Designing a minibinder for a GNAT family acetyltransferase

How does a small protein grip a surface that keeps changing its chemistry? This site on a GNAT family acetyltransferase from Pseudomonadota mixes acidic and basic side chains with aromatic rings and glycine-containing loops. A binder has to complement the charges, cover the nonpolar patches and replace the hydrogen bonds of any water it displaces. Every structure and binding effect described here is computed, not measured.

The target sequence: MLTSAPVLETERLVLRGHRVEDFDAIAEQWANPDVVKYIGGTPSSRETSWSRLLRYPGHWQMLGFGYWAVCLHDGTFVGEVGIADYQRDITPSLEGLAEMGWVISPAFHGKGYALEAAQKVLEWADTHLDRQLCCIIDPEHIASIRLAEKCGFVAETDTEYYGSPTRIFKRSGPRF

The starting 80-residue binder: GLVSEEERERYRRQIASGAKGMEKNNVSPEALDEQNAWYDEIKELLNLSDFDEKGKARVEELLKKARQLARKLLPFLFFQ

Structure prediction before any mutation:
């Protein structure tokens, strides 16, 4: 079982484990209203972003999967993509599934980076992850829905999560 | 036009989900009272026989306020 994120590379990107030095870039990303519009709607404080950063190693250490920092080959931070288990209090239950998510900083939108990173993560998951993947997406977040569909996610049902409309997607992939 | 019973029921589920979530996380009585006031107005609107697109816009406004309050009080549930 892995205890830290493996390094993955694409044509334009390096996916690696988070570092404390990522803090300023992560805080700036999550403070941006355009980033959070469909993910809670409230920009994160630096304090909340610090807590977010420190949670990433916890997933890898305890579960053997987690999030990657997505960077250009020159080291520039672009975003984050990964797999989590948040034990969400949601119906229908996501128990036994792993939840994929992605965020690309607005300065890097429109370049295909989210899809490129997500496809590399899926390649890793298809050989290393023993759980079927899901994702949950606000039904009005059209761009994320399109990305999920390109990655093979299929809408299963619409529900509510703490009062927010939420669409649950699942991906069969080669093994499910 | 009038809002369908299916869409009214979706709003009712959103209210139930939000109220349960706030209660489950033991937020203050003052926060619960504030959210419940918004939810009570929504419930009255949803029960009107002539609930239409204007009423729907008011419901969406109040649901947005309720979600914003929850995000302030329970930030760890709404990131990622």
């Amino acid at each position: 079982m892995l205890t830290s994120a493996p390094v993955l590379e694409t044509e334009r990107l390096v996916l690696r484990g988070h570092r404390v030095e990522d803090f300023d870039a992560i805080a700036e990303q999550w403070a941006n209203p355009d980033v959070v519009k469909y993910i809670g709607g409230t920009p994160s404080s630096r304090e909340t972003s610090w807590s977010r950063l420190l949670r990433y190693p916890g997933h890898w250490q305890m579960l053997g999967f987690g999030y990657w920092a997505v960077c250009l080959h020159d080291g520039t931070f672009v975003g984050e993509v990964g797999i989590a288990d948040y034990q969400r209090d949601i119906t229908p239950s996501l128990e036994g599934l792993a939840e994929m998510g992605w965020v690309i900083s607005p300065a890097f939108h429109g370049k295909g980076y989210a899809l490129e990173a997500a496809q590399k993560v899926l390649e890793w998951a298809d050989t290393h992850l023993d759980r079927q993947l899901c994702c949950i997406i606000d039904p009005e977040h059209i761009a994320s829905i399109r990305l999920a569909e390109k990655c093979g996610f299929v809408a299963e049902t619409d529900t509510e999560y703490y009062g927010s409309p939420t669409r649950i997607f699942k991906r069969s992939g080669p093994r499910f | 036009g009038l809002v369908s019973e299916e869409e009214r029921e979706r709003y009712r589920r959103q209210i139930a989900s939000g109220a349960k979530g706030m209660e489950k996380n033991n937020v203050s009585p003052e926060a619960l009272d504030e959210q419940n006031a918004w939810y009570d107005e929504i419930k009255e609107l949803l029960n009107l026989s002539d609930f239409d697109e204007k009423g729907k816009a008011r419901v969406e406004e109040l649901l947005k306020k309720a979600r914003q309050l929850a995000r302030k009080l329970l930030p760890f549930l709404f990131f990622q």

The binder's first helix initially meets target Asp89 and the stretch from Glu160 to Pro165. Its third helix touches target Gly40, Gly163 and Ser164, and its C-terminal tail reaches Tyr162, Arg52 and Arg55. Each variant makes swaps in the baseline, the best binder so far, and is compared with it.

Q: What happens with Ser17Leu, Arg71Gly and Phe79Trp together?

A: The variant underperforms badly in silico, with no reliable pose. Binder Ser17 hydrogen-bonds to the target backbone at Tyr162 and Gly163, and Arg71 to that of Gly40. Neither leucine nor glycine has a side chain that can do this, while tryptophan adds bulk where Phe79 meets target Arg52 and Arg55. Any of these could be responsible.

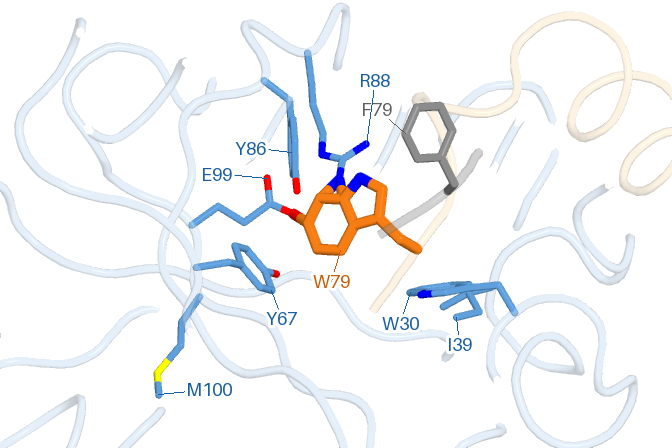
Phe79Trp near target Ile39, Tyr86 and Arg88, with the old side chain in gray, the new one in orange and target residues in blue. Here and below, any dashes link polar atoms that lie close in one sampled model; the text goes by what most predictions agree on, which may be fewer bonds.

Q: How about Gln14Leu, Ser17His and Leu77Phe?

A: Predicted binding is sharply reduced, and the binder cannot be placed with confidence. In the baseline, Gln14 rests on target Glu160 and Pro165, and Leu77 on Tyr162. Histidine may be too large for the spot where Ser17 meets the target backbone, though that swap is not tested alone.

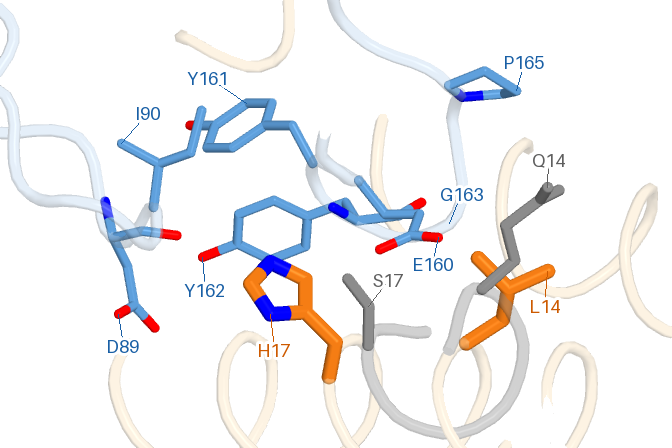
Ser17His and Gln14Leu beside target Glu160, Tyr162, Gly163 and Pro165.

Q: What does Phe79His do by itself?

A: Predicted binding is essentially unchanged. Phenylalanine lies against target Arg52 and Arg55. Histidine instead hydrogen-bonds to Arg55 and touches Tyr86, while its backbone bonds to Arg88. The polar ring seems to make an even trade, so the baseline keeps Phe79.

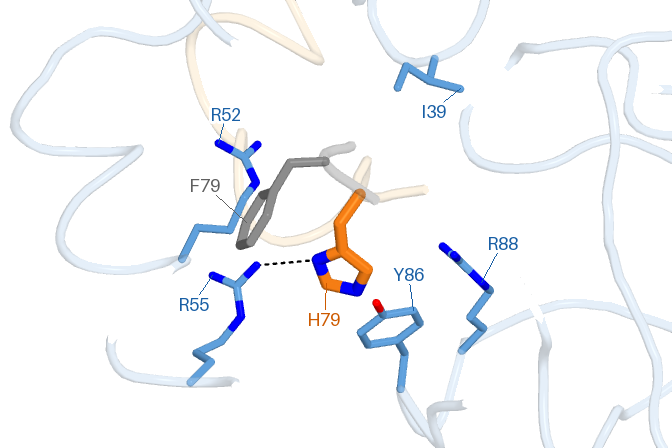
Phe79His with target Arg52, Arg55, Tyr86 and Arg88.

Q: And Arg10His with Arg13Asn and Gln14Tyr?

A: The predicted effect is strongly negative, and no dependable complex emerges. Binder Arg10 has no stable contact to lose, but Arg13 forms a salt bridge with target Glu160 that short, neutral asparagine cannot reproduce. That is a plausible cause, as is the bulky ring replacing Gln14.

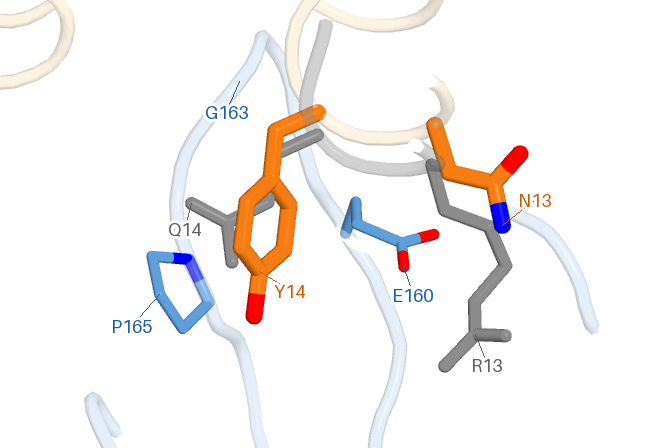
Gln14Tyr and Arg13Asn near target Glu160, Gly163 and Pro165.

Q: Does Phe76Tyr make a difference?

A: It performs about as well as the baseline in silico. Binder Phe76 only grazes target Arg55, and tyrosine finds no lasting partner for its hydroxyl. Binder Gln80 gains contact with target Gly101, to no evident benefit. The swap is not kept.

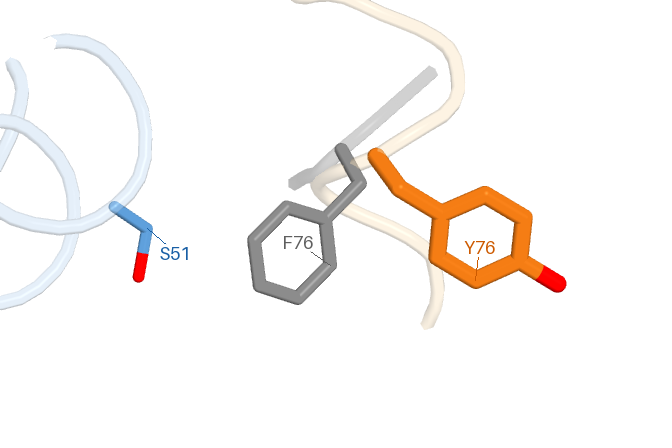
Phe76Tyr near target Ser51.

Q: What comes of Arg71His?

A: It is predicted to boost binding greatly. Arginine sits against target Gly40 and hydrogen-bonds to its backbone. Histidine bonds to the backbone of Ile39 instead and covers both Gly40 and Thr42, while the backbone of binder Gln68 gains a hydrogen bond to Thr42. A compact ring probably fits this small-residue loop more snugly than a long, flexible chain. His71 joins the baseline.

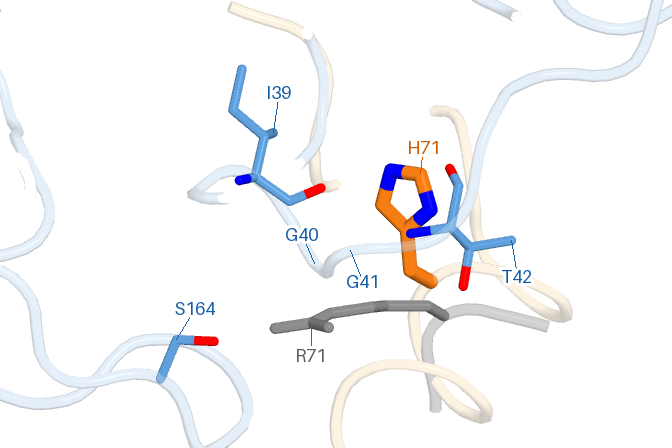
Arg71His beside target Ile39, Gly40, Gly41 and Thr42.

Q: How do Gln68Leu, Leu77Val and Phe78Trp fare?

A: The variant underperforms in silico. Tryptophan reaches target Ile39, Gly40, Tyr161 and Tyr162, much more than Phe78 does, and binder His71 gains a hydrogen bond to Thr42. However, position 68 loses its backbone bond to Thr42, and valine trades target Tyr162 for Tyr86. Those losses may outweigh the added contact.

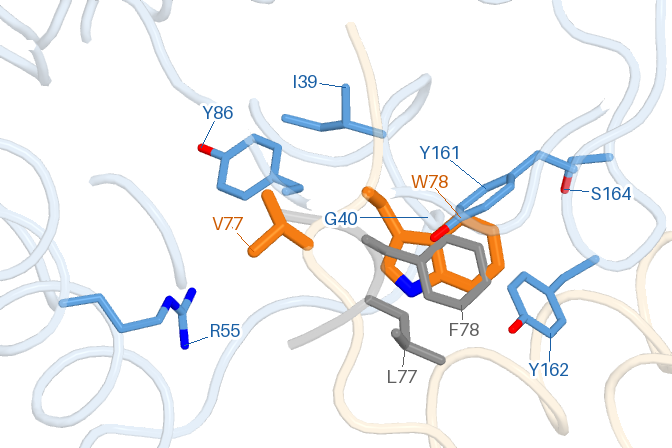
Phe78Trp and Leu77Val among target Ile39, Gly40, Tyr86, Tyr161 and Tyr162.

Q: What about Gly21Ser, Lys24Arg and Gln68Asn?

A: Predicted binding is heavily reduced. Serine settles against target Tyr162, which glycine only brushes, and arginine preserves the salt bridge to Asp89. Asparagine hydrogen-bonds to target Thr42 but leaves Gly41, and binder Phe79 loses the backbone bond to target Arg88 that it has in this baseline. These modest changes do not readily explain so large a drop.

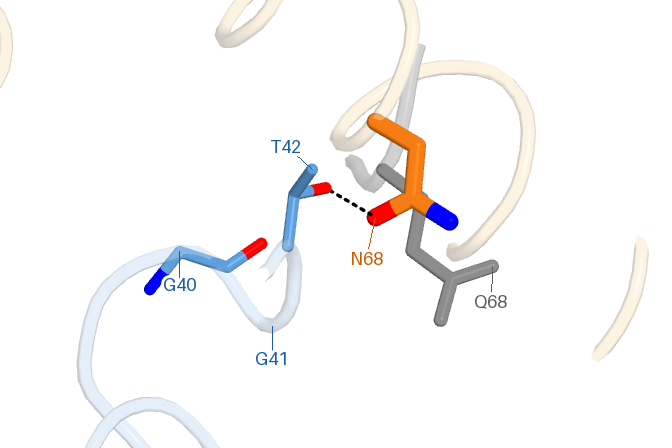
Gln68Asn next to target Gly40, Gly41 and Thr42.

Q: What is the effect of Gln14Trp, Phe76Pro and Phe79His?

A: They are predicted to diminish binding severely, leaving the pose uncertain. Phe79His is neutral alone in the starting binder, so suspicion falls on the others. Tryptophan may crowd target Pro165, where Gln14 sits, and proline may constrain the binder's tail in an unhelpful shape.

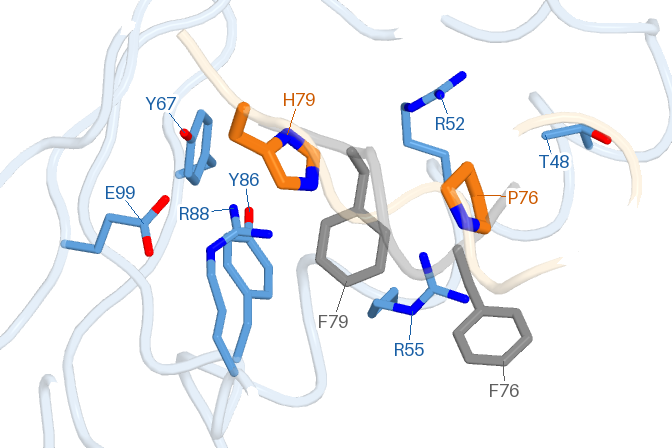
Phe79His and Phe76Pro near target Arg52, Arg55, Tyr86 and Arg88, with the variant laid onto the earlier design's pose.

Q: How does the binder respond to Gln14Tyr, Arg67Met and Leu77Met?

A: It underperforms by a wide margin in silico, with no credible placement. The swaps disturb contacts with target Pro165, Gly163 and Ser164, and Tyr162, respectively. Every variant replacing Gln14 has fared this way, which suggests that larger or greasier residues fit poorly there, but each also carries other swaps.

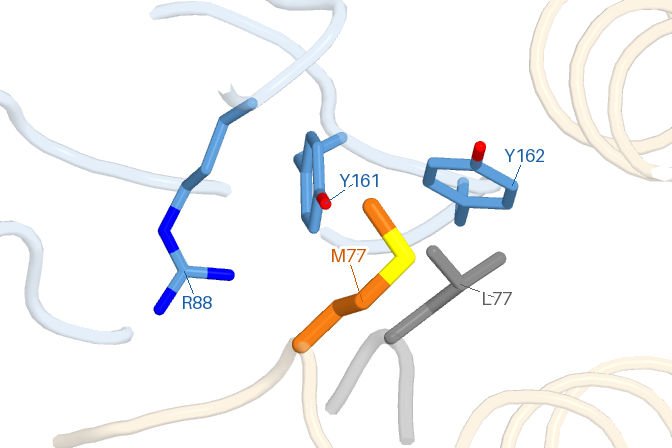
Leu77Met near target Arg88, Tyr161 and Tyr162.

Q: What if the first helix takes Arg13Tyr, Gly18Ala and Gly21Tyr?

A: The predicted effect is very negative, and the model finds no convincing arrangement. Tyrosine cannot maintain the salt bridge with target Glu160. Both binder glycines skim target Tyr162, so larger side chains might also hold the helix away from the surface.

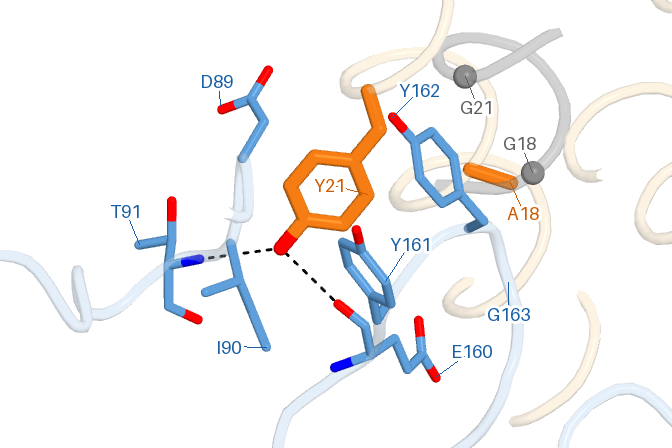
Gly21Tyr and Gly18Ala near target Asp89, Tyr161, Tyr162 and Gly163.

Q: Where do Gln68Tyr, Leu77Ile and Phe78Ile lead?

A: Predicted binding is reduced. Tyr68 rests on target Thr42 without the backbone hydrogen bond, and the tail rearranges. Ile77 lies against target Tyr161 and Tyr162, and Ile78 takes over the backbone bond to Arg88. Binder Phe79 moves from target Arg55 and Tyr86 to Ile39 and Tyr161. With so much shifting, no single cause stands out.

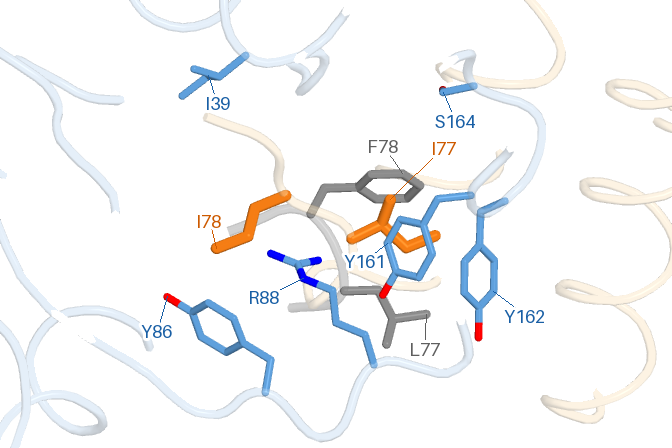
Phe78Ile and Leu77Ile with target Ile39, Arg88, Tyr161 and Tyr162.

Q: What does Gln68Asn do alone?

A: It is predicted to diminish binding. Asparagine, one methylene shorter than glutamine, retains both the contact with target Gly41 and the backbone bond to Thr42. Binder Phe76 even picks up target Ser51 and Arg55. The contacts offer no explanation, though glutamine's greater preference for helices could matter.

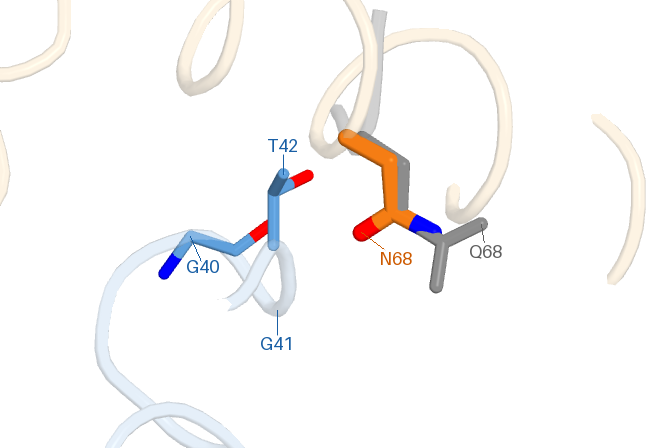
Gln68Asn beside target Gly40, Gly41 and Thr42.

Q: And Gly21Ser alone?

A: This variant underperforms the baseline in silico. Serine makes fuller contact with target Tyr162, and binder Phe76 gains target Thr48, Ser51 and Arg52, but Phe79 lets go of target Arg55 and Tyr86. The exchange in the tail may be unfavorable, or the hydroxyl may be poorly accommodated.

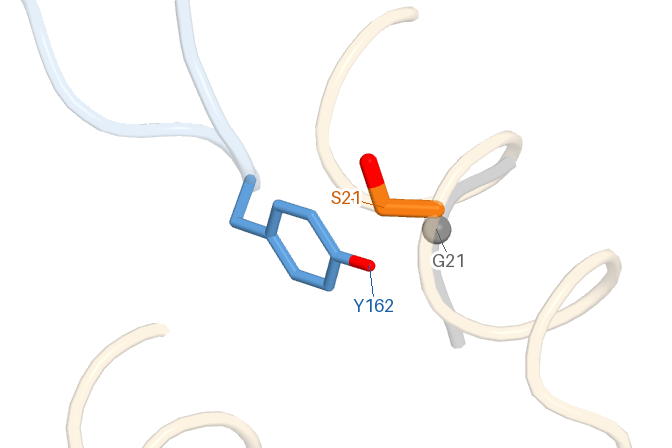
Gly21Ser next to target Tyr162.

Q: What happens when Gly21Ser comes with Ala70Met and Leu74Phe?

A: The combination outperforms the baseline in silico. Methionine reaches target Tyr162, where alanine has no consistent contact, and Phe74 and Ser21 press on the same ring. Binder Phe76 again gains target Thr48, Ser51 and Arg52. Meanwhile, binder Arg67, Gln68 and Phe79 give up their respective links to target Gly163, Thr42 and Arg55.

Since Gly21Ser alone is unfavorable, the gain presumably depends on Met70, Phe74 or both. Flexible methionine and aromatic phenylalanine are well suited to enclosing a tyrosine ring. All three swaps enter the baseline.

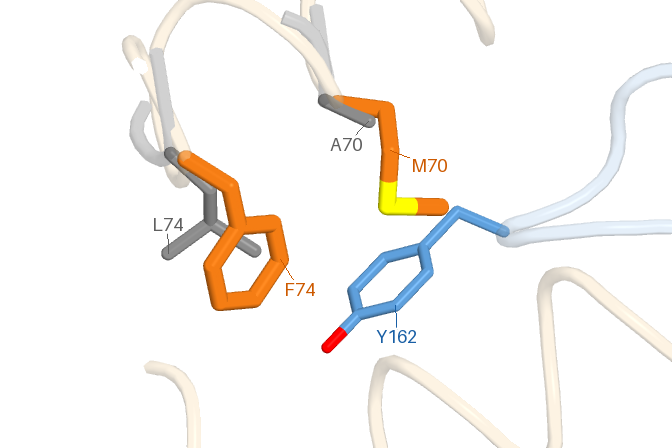
Leu74Phe and Ala70Met around target Tyr162.

Q: How do Arg13Ile, Ser21Thr and Phe76Ile play out?

A: The predicted effect is strongly negative, and the binder shifts position. Ile13 loses the salt bridge to target Glu160. Ile76 abandons the target helix carrying Thr48, Ser51, Arg52 and Arg55 for Tyr161 and Tyr162. Thr21 stays on Tyr162, but binder Ser17 exchanges its bonds to the target backbone for one to Glu160. Losing several anchors at once probably explains the drop.

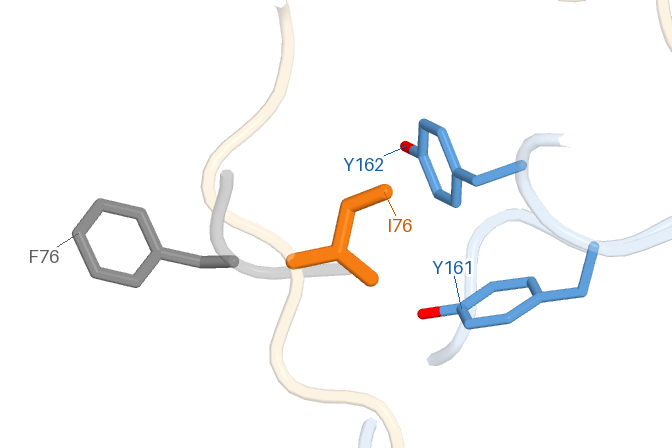
Phe76Ile near target Tyr161 and Tyr162, with the old binder laid onto the new pose.

The best design overall carries Gly21Ser, Ala70Met, Arg71His and Leu74Phe. Its predicted binding is greatly improved over the start, and its interface is modelled with confidence.

The final sequence: GLVSEEERERYRRQIASGAKSMEKNNVSPEALDEQNAWYDEIKELLNLSDFDEKGKARVEELLKKARQLMHKLFPFLFFQ

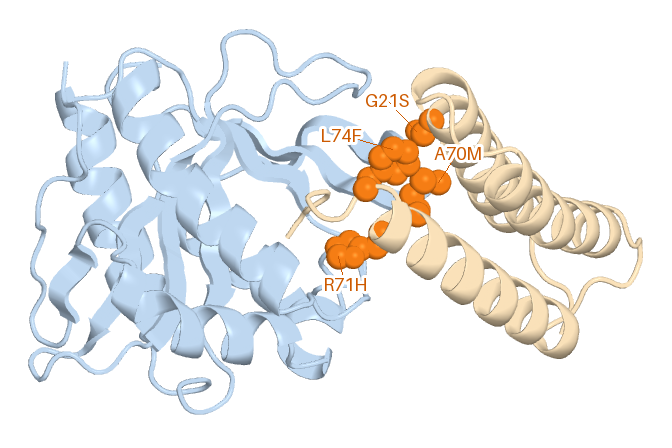
The whole final complex, with the target in pale blue, the binder in pale orange and side chains that differ from the start as orange spheres.

So what does this target want? The predictions favor a compact, polar ring at binder position 71, against target Gly40 and Thr42. His71 is the only swap to improve predicted binding alone. They also favor a largely hydrophobic cradle for target Tyr162, formed by binder Met70, Phe74 and Leu77, with Ser21 alongside and Asn25 supplying a hydrogen bond.

On the first helix, the favored design keeps positive charges at 13 and 24 for target Glu160 and Asp89, glutamine at 14 against Pro165, and a small hydroxyl at 17 for the backbone of Tyr162 and Gly163. In the tail, Phe76 lays its ring on the target helix around Ser51 and Arg52, and Phe79 meets Ile136 and Tyr161. The binder backbone contributes too, bonding to target Arg88 at position 78 and to Ile136 and Asp138 at position 80.

The predictions argue against shortening Gln68 to asparagine or adding Ser21 without its hydrophobic partners. They also disfavor removing the charge at 13 or adding bulk at 14 and 17, although that evidence comes only from combined swaps. Extra contacts alone are a poor guide, since several variants gain them and still underperform in silico.